# Designing a minibinder against tetratricopeptide repeat protein 9C

Our target is tetratricopeptide repeat protein 9C, from jawed vertebrates. The site is a mostly helical surface, where arginines lie among nonpolar patches, bordered by a proline-containing loop.

The target sequence, possibly a single domain: MQHNMNQKVLSVRVAPSPPPRSGTPGSQWCSPPSSSPGQRGQWNHGQVNPVERVEPSSQSCMGDVTSRIEQALHYKAEGNQCYREGHYQRAIGRYHRALMQLRGLETDAPSPLQAFGAEKVKLSKEQTELIEDTQATCYNNLAACLLQAEEVNYERVKDYSLKVLQKQPENVKALYRAGVAFHHLGDQERALHYLTKAARRLPNDANVKKYLQLTESKLN

Our starting binder, with 65 residues and two helices facing the site: VLPELFAEYDERLEQLESLVKFLTQRGKPFSRSDKRSIARALRRVDEAVALVDAEEAREAAEAGQ

In silico complex, binder last:
């Protein structure tokens, strides 16, 4: 199997020229998903007194992983709040901060720091699932934020949606957004592929049907 | 300004991730040259993060009035 079908040494690319028109924000496709059930504002945000947070620090390897996951969840919650307020650029920043905290914690991914002697920390199954779900949510929410812009960067929407699909191949929001992105980027065959998969999960969704029709007309 | 800084961060991070993936999939230990390339890519990511940090701090100071 050709897992790196490109032979490029580096993924290169510069953001594409801005498209002339915003994406197609459907209300359900442009909103982030609701917060996970375990996410609460009182523990996610600094309350009235920062002293309440006991300084945990660097005493433990598990504490370091746990601390980074907690920070990621905190940043994601801030991003969700910014998104609800319509502050999409700030939301983008918060979601990127969450992803920055999770960088290098993936179970199977090689860490760039291993080249310099860092040990790779072993994760529990629960931690692995939480990290992957948080990353997927952040990437989906980044794509949703980008689709709110007057000039949508569809290359970025594509990249974030594909990152979700790498771990969650049947994620309907990511399938739809990848399809929309490929359509606007001119790759109608890939657009059809992803939109058809989205339609299998949501056969009656008006936005999926619209983009299927638009994509099929471009292929004919 | 911030959207452009995050786009640059995203680009540099993607380049770092692709480099590490490529070098790892060769199935060989990282050479000294490989380690220098990774270190350079890491530095470029750190620089992009620093620019984001500075801009967010500047915006927070302006908004805190």
């Amino acid at each position: 199997m050709q897992h790196n079908m490109n032979q490029k040494v580096l993924s290169v690319r510069v953001a594409p020229s801005p498209p002339p028109r915003s994406g197609t924000p459907g209300s359900q496709w442009c909103s982030p998903p609701s917060s996970s059930p375990g996410q609460r504002g009182q523990w996610n945000h600094g309350q009235v007194n920062p002293v309440e947070r006991v300084e945990p620090s660097s005493q433990s390897c598990m504490g370091d992983v746990t601390s980074r996951i907690e920070q990621a969840l905190h940043y994601k919650a801030e991003g969700n709040q910014c998104y609800r307020e319509g502050h999409y650029q700030r939301a983008i920043g918060r979601y990127h901060r969450a992803l920055m905290q999770l960088r290098g914690l993936e179970t199977d991914a090689p860490s760039p720091l291993q080249a310099f002697g860092a040990e790779k920390v072993k994760l529990s199954k629960e931690q692995t699932e939480l990290i992957e779900d948080t990353q997927a949510t952040c990437y989906n929410n980044l794509a949703a934020c980008l689709l709110q812009a007057e000039e949508v960067n569809y290359e970025r929407v594509k990249d974030y949606s594909l990152k979700v699909l790498q771990k969650q191949p049947e994620n309907v929001k990511a399938l739809y957004r990848a399809g929309v992105a490929f359509h606007h980027l001119g790759d109608q065959e890939r657009a059809l592929h992803y939109l058809t998969k989205a339609a299998r999960r949501l056969p009656n969704d008006a936005n999926v049907k619209k983009y299927l029709q638009l994509t099929e007309s471009k292929l004919n | 300004v911030l959207p452009e800084l995050f786009a640059e961060y995203d680009e540099r991070l993607e380049q770092l991730e692709s480099l590490v993936k490529f070098l790892t999939q060769r199935g060989k230990p990282f050479s000294r040259s490989d380690k220098r390339s990774i270190a350079r890519a890491l530095r470029r990511v750190d620089e992009a993060v620093a620019l984001v940090d500075a801009e967010e701090a500047r915006e927070a100071a302006e908004a805190g009035q």

All the structures and binding effects we discuss are predicted by computer, and none is measured. In each round, a script makes substitutions in the best design so far, which we call the parent.

1. We begin with F6D/D10E, in the binder's first helix. Phe6 rests against target Gly93 and His96, while Asp10 hydrogen-bonds to target Tyr160. The result is a predicted loss, so we keep the parent. The variant cannot be placed reliably. Trading an aromatic ring for a charge may cost packing, but we cannot separate the two substitutions.

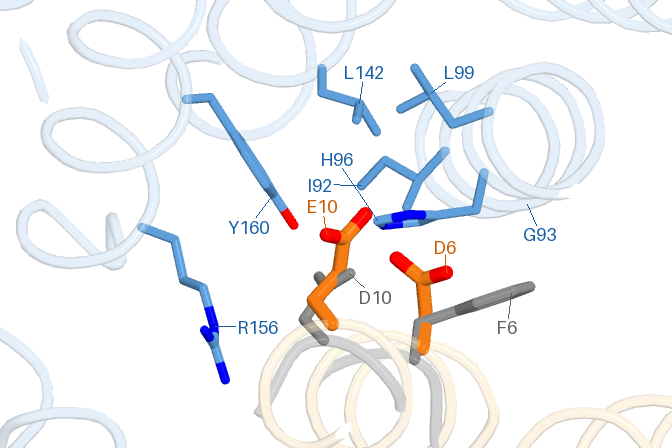
F6D/D10E, overlaid on the parent's pose near target Gly93, His96 and Tyr160, with old side chains gray, new ones orange and target residues blue. Dashes in these pictures mark polar contacts in a single prediction; the text goes by what most predictions agree on, which may be fewer bonds.

2. Next comes Q25R, at a first-helix glutamine with no lasting hold on the target. Predicted binding is essentially unchanged, and the parent stays. The binder shifts, but the arginine finds no regular partner either, which probably explains the indifference.

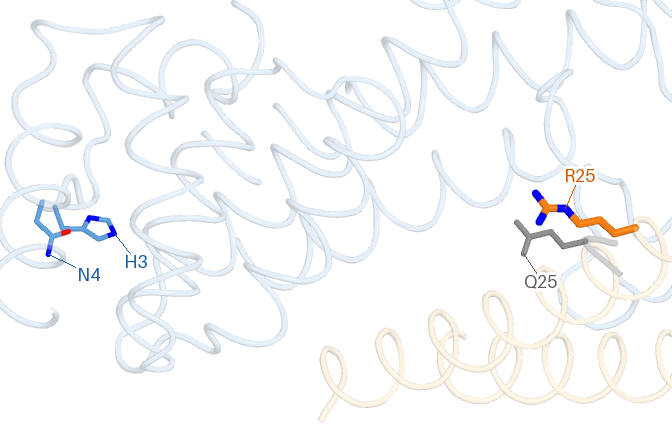
Q25R, with target His3 and Asn4.

3. Now to the second helix, with A39R/E56Q. Binder Ala39 grazes target Phe116, and binder Glu56 forms salt bridges with target Arg94 and Arg97. The pair is predicted to be harmless, though it does not displace the parent. Its pose is uncertain, so the contacts offer no explanation.

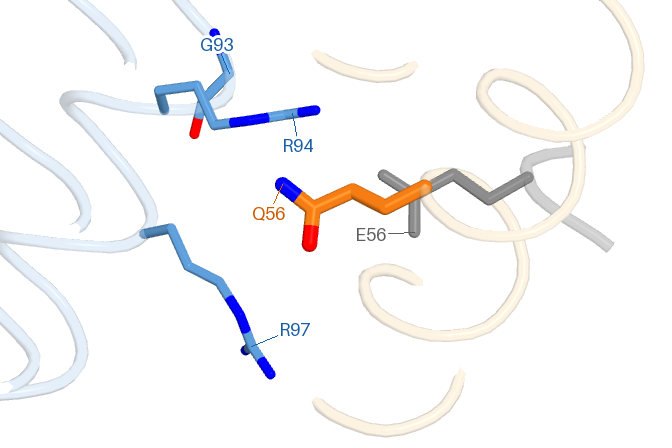
E56Q, with target Gly93, Arg94 and Arg97.

4. Consider P3M, at the start of the first helix, where the proline leans on target Gln89. This is predicted to be helpful, and it becomes the parent. The binder repositions, with Met3 lying against target Ile92, Arg156 and Tyr160. A longer, flexible nonpolar side chain probably reaches surface that proline cannot.

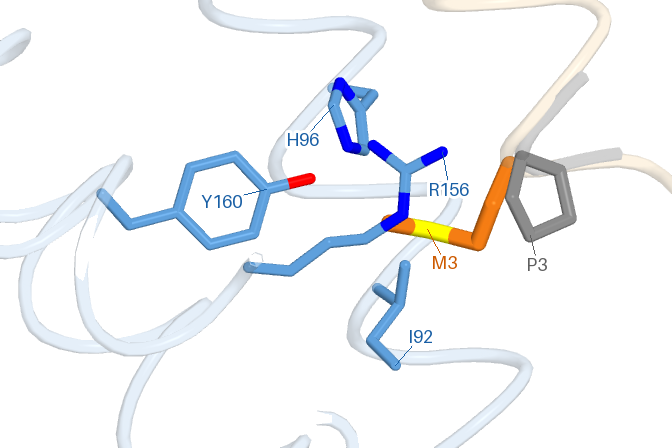
P3M, with the old binder overlaid on the new pose near target Ile92, Arg156 and Tyr160.

5. With Met3 in place, we try A7K, a helical turn along, where the alanine just brushes target Arg156. We get no real predicted change and keep the parent. Although the pose moves, lysine also only skims that arginine, perhaps too loosely for the like charges to matter.

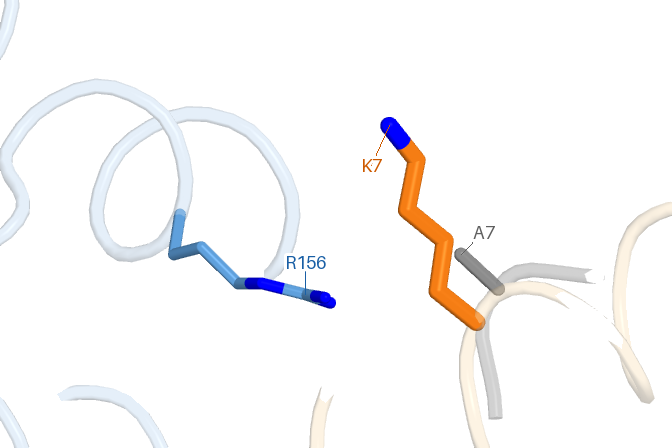
A7K, with target Arg156.

6. F6S changes the binder ring that now lies across target Gly93, His96 and Met100. It is predicted to be harmful and is dropped. No dependable pose emerges, but this time the substitution stands alone. A small polar serine presumably cannot replace the broad packing surface of a ring.

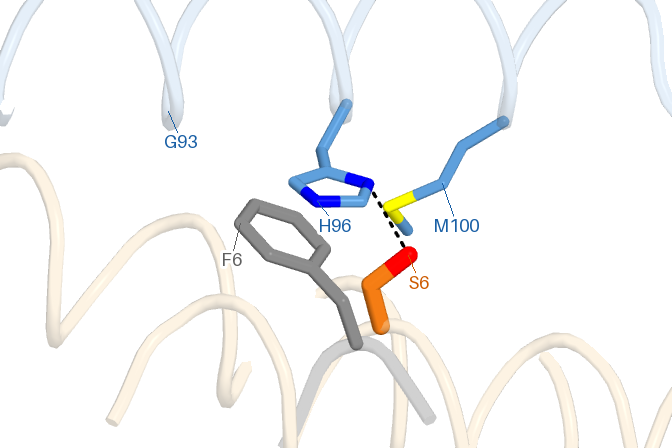
F6S, with target Gly93, His96 and Met100.

7. What about V20L? This first-helix valine sits against Pro110 and Pro112 in the target's loop. Here we have a predicted loss, and valine stays. Leucine is also nonpolar, but it is longer and branches differently, so it may fit the prolines poorly. Without a trustworthy pose, that remains a guess.

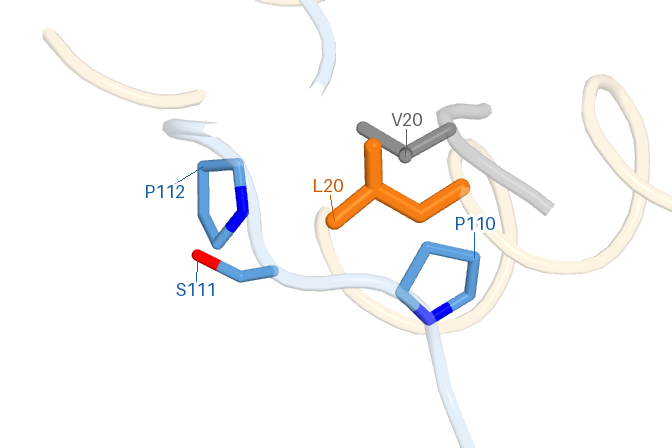
V20L, with target Pro110, Ser111 and Pro112.

8. E4S/F6Q alters the early first helix, where Glu4 lightly touches target Arg156 and Phe6 covers target Gly93, His96 and Met100. The predicted loss is large, and the parent stands. The variant's placement is unclear. Given round 6, the missing ring is a likely contributor, though removing a negative charge near an arginine could also matter.

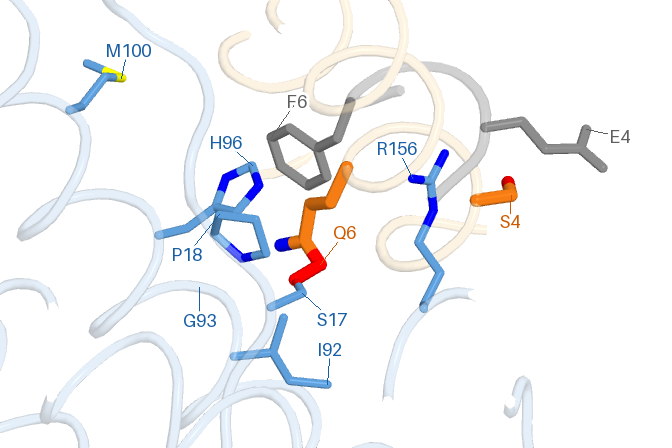
E4S/F6Q, with target Gly93, His96, Met100 and Arg156.

9. Farther along that helix, T24S removes a methyl group from a threonine touching target Pro110. The prediction is neutral, so we retain threonine. Serine still meets Pro110, suggesting that the methyl is dispensable. As the pose adjusts, binder Ile38 picks up target Pro112, while binder Met3 leaves target Tyr160.

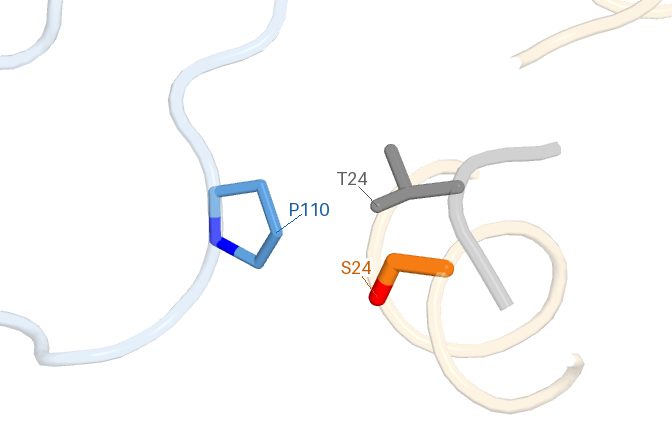
T24S, with target Pro110.

10. Take F6G/Y9D, on successive turns of the first helix. Binder Phe6 contacts target Gly93, His96 and Met100, and binder Tyr9 shares that methionine. This pair is predicted to be very harmful and is discarded. There is no reliable pose to inspect. Removing both rings plausibly uncovers nonpolar surface, and glycine may also loosen the helix, but we cannot apportion the damage.

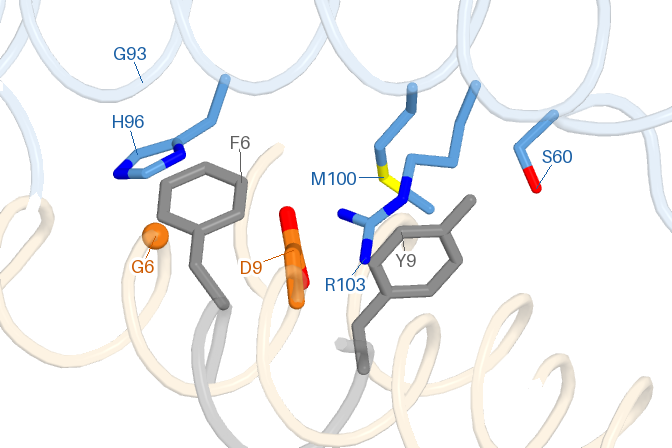
F6G/Y9D, with target Gly93, His96, Met100 and Arg103.

11. In the middle of the first helix we have L13Q/L16A. Leu13 lies against target Arg103, and Leu16 against target Pro112. Together they bring a predicted gain and a new parent. Gln13 keeps the Arg103 contact and adds a hydrogen bond to target Gln59, while Ala16 still reaches Pro112. In the shifted pose, binder Glu17 and Ile38 also meet Pro112, binder Leu42 gains target Phe116, and binder Lys35 leaves target Ala115. Glutamine may suit the polar surroundings, and alanine may let the helix settle, but neither is tested alone.

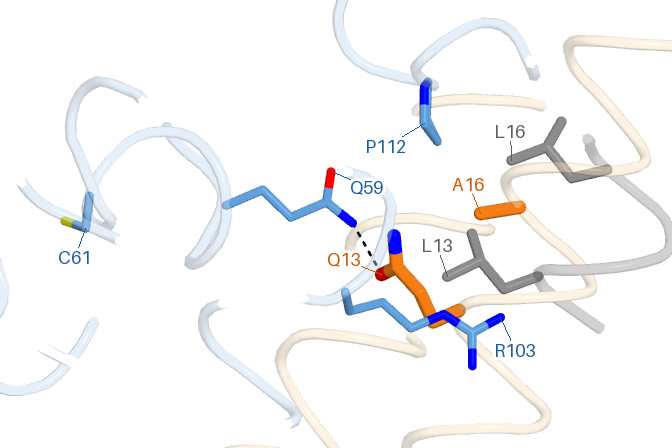
L13Q/L16A, with target Gln59, Arg103 and Pro112.

12. Across on the second helix, L42N replaces a leucine nestled against target Ser57, Pro112 and Phe116. A large predicted gain follows, and we carry it forward. Asn42 hydrogen-bonds to target Arg103, and the binder moves again. Its Asp10 now touches and hydrogen-bonds to target His96, while its Met3 exchanges target Leu146, Arg156 and Tyr160 for Gln89. An amide oxygen can accept a hydrogen bond from arginine, as a leucine side chain cannot, so the benefit likely comes from that pairing together with the repositioning.

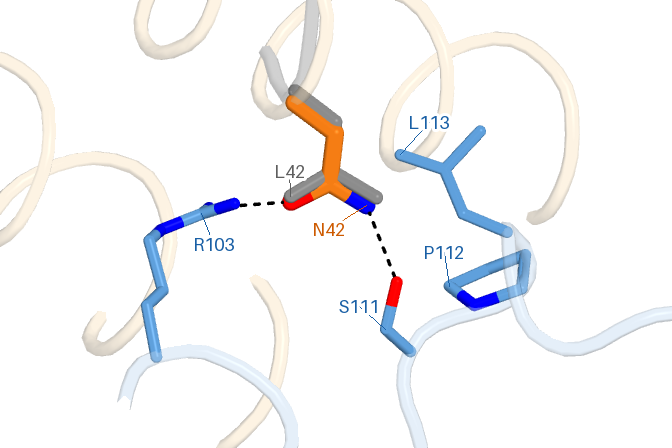
L42N, with the old binder overlaid on the new pose near target Arg103, Pro112 and Leu113.

13. F6Y adds a hydroxyl to the binder ring resting on target Gly93, His96 and Met100. It is predicted to be harmless, with no advantage, so phenylalanine remains. Tyrosine holds on to Gly93 and His96, though not Met100. Set beside serine, this suggests that an aromatic ring is what counts here.

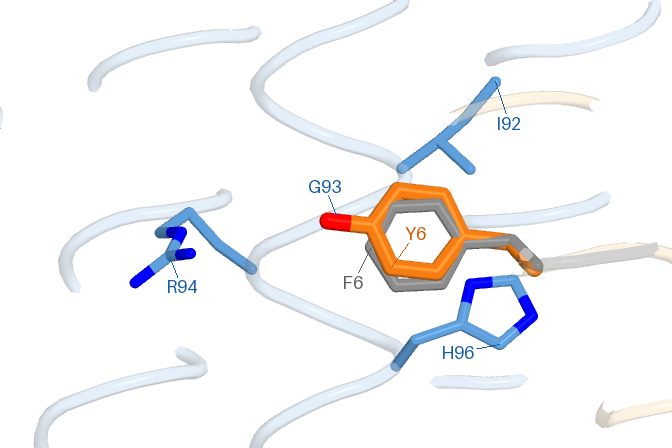
F6Y, with the old binder overlaid on the new pose near target Ile92, Gly93 and His96.

14. We turn to V52I/D53S in the second helix. Val52 makes only glancing contact with target Arg97 and Met100, while Asp53 forms a salt bridge with that arginine. Predicted binding holds level, and the parent is kept. Ile52 remains peripheral, and Ser53 hydrogen-bonds to Arg97, which may make up for the missing charge.

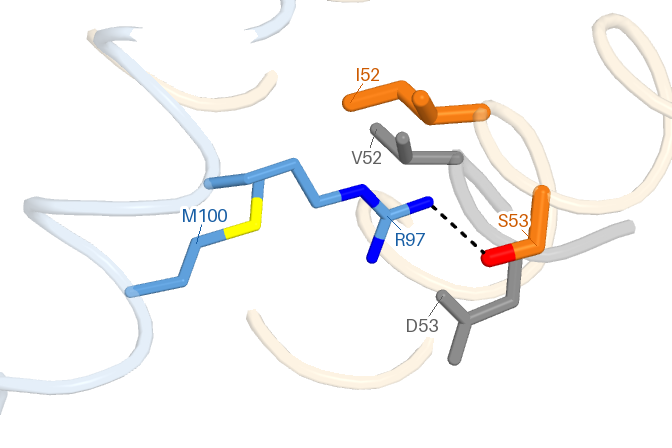
V52I/D53S, with target Arg97 and Met100.

15. Here is E56Q by itself, at the second-helix glutamate that pairs with target Arg94 and Arg97. The outcome is a predicted loss, so glutamate stays. Glutamine offers only a hydrogen bond to Arg97, and the neighboring arginines probably favor a full negative charge. Round 3 tolerates this substitution, but with A39R and a different parent, so its cost may depend on context.

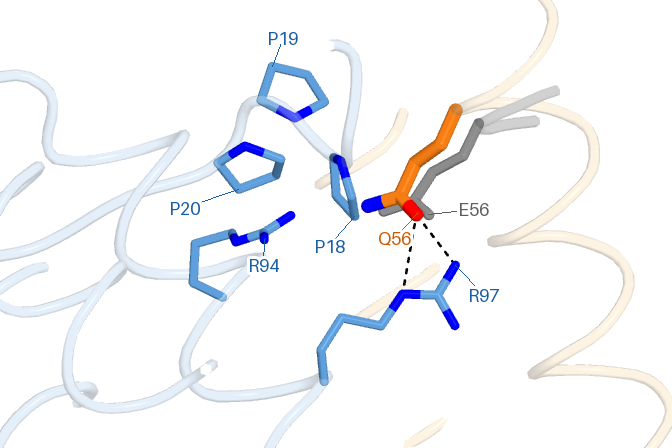
E56Q, with target Arg94, Arg97 and Pro18 to Pro20.

The best design overall comes from round 12. It carries P3M/L13Q/L16A/L42N, has a confidently modelled interface, and shows a large predicted gain over the start.

Its sequence: VLMELFAEYDERQEQAESLVKFLTQRGKPFSRSDKRSIARANRRVDEAVALVDAEEAREAAEAGQ

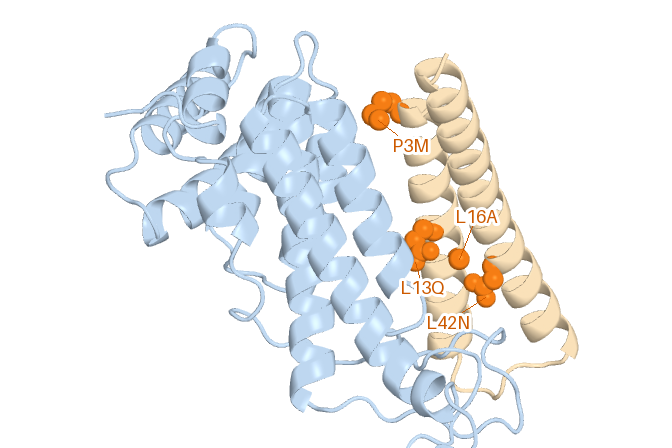
The whole final complex, with the target pale blue, the binder pale orange and the side chains changed from the start as orange spheres.

So what does this target want? On the binder's first helix, the predictions favor an aromatic ring at position 6, either phenylalanine or tyrosine, against target Gly93 and His96. They prefer methionine to proline at position 3, near target Ile92. Binder Tyr9 and, from the second helix, Val49 cover target Met100. Binder Asp10 engages target His96, Arg156 and Tyr160, while binder Glu14 and Glu17 pair with target Lys163, though none of these supporting residues is tested alone.

Around target Arg103, the predictions favor amides over leucines: asparagine at binder position 42, and glutamine at 13 when accompanied by alanine at 16. They also favor an acid at binder position 56, facing target Arg94 and Arg97, whereas a hydrogen-bonding serine appears sufficient at 53.

What they disfavor is a small or polar nonaromatic residue at binder position 6, leucine in place of valine at 20, and, in the final interface, giving up the charge at 56.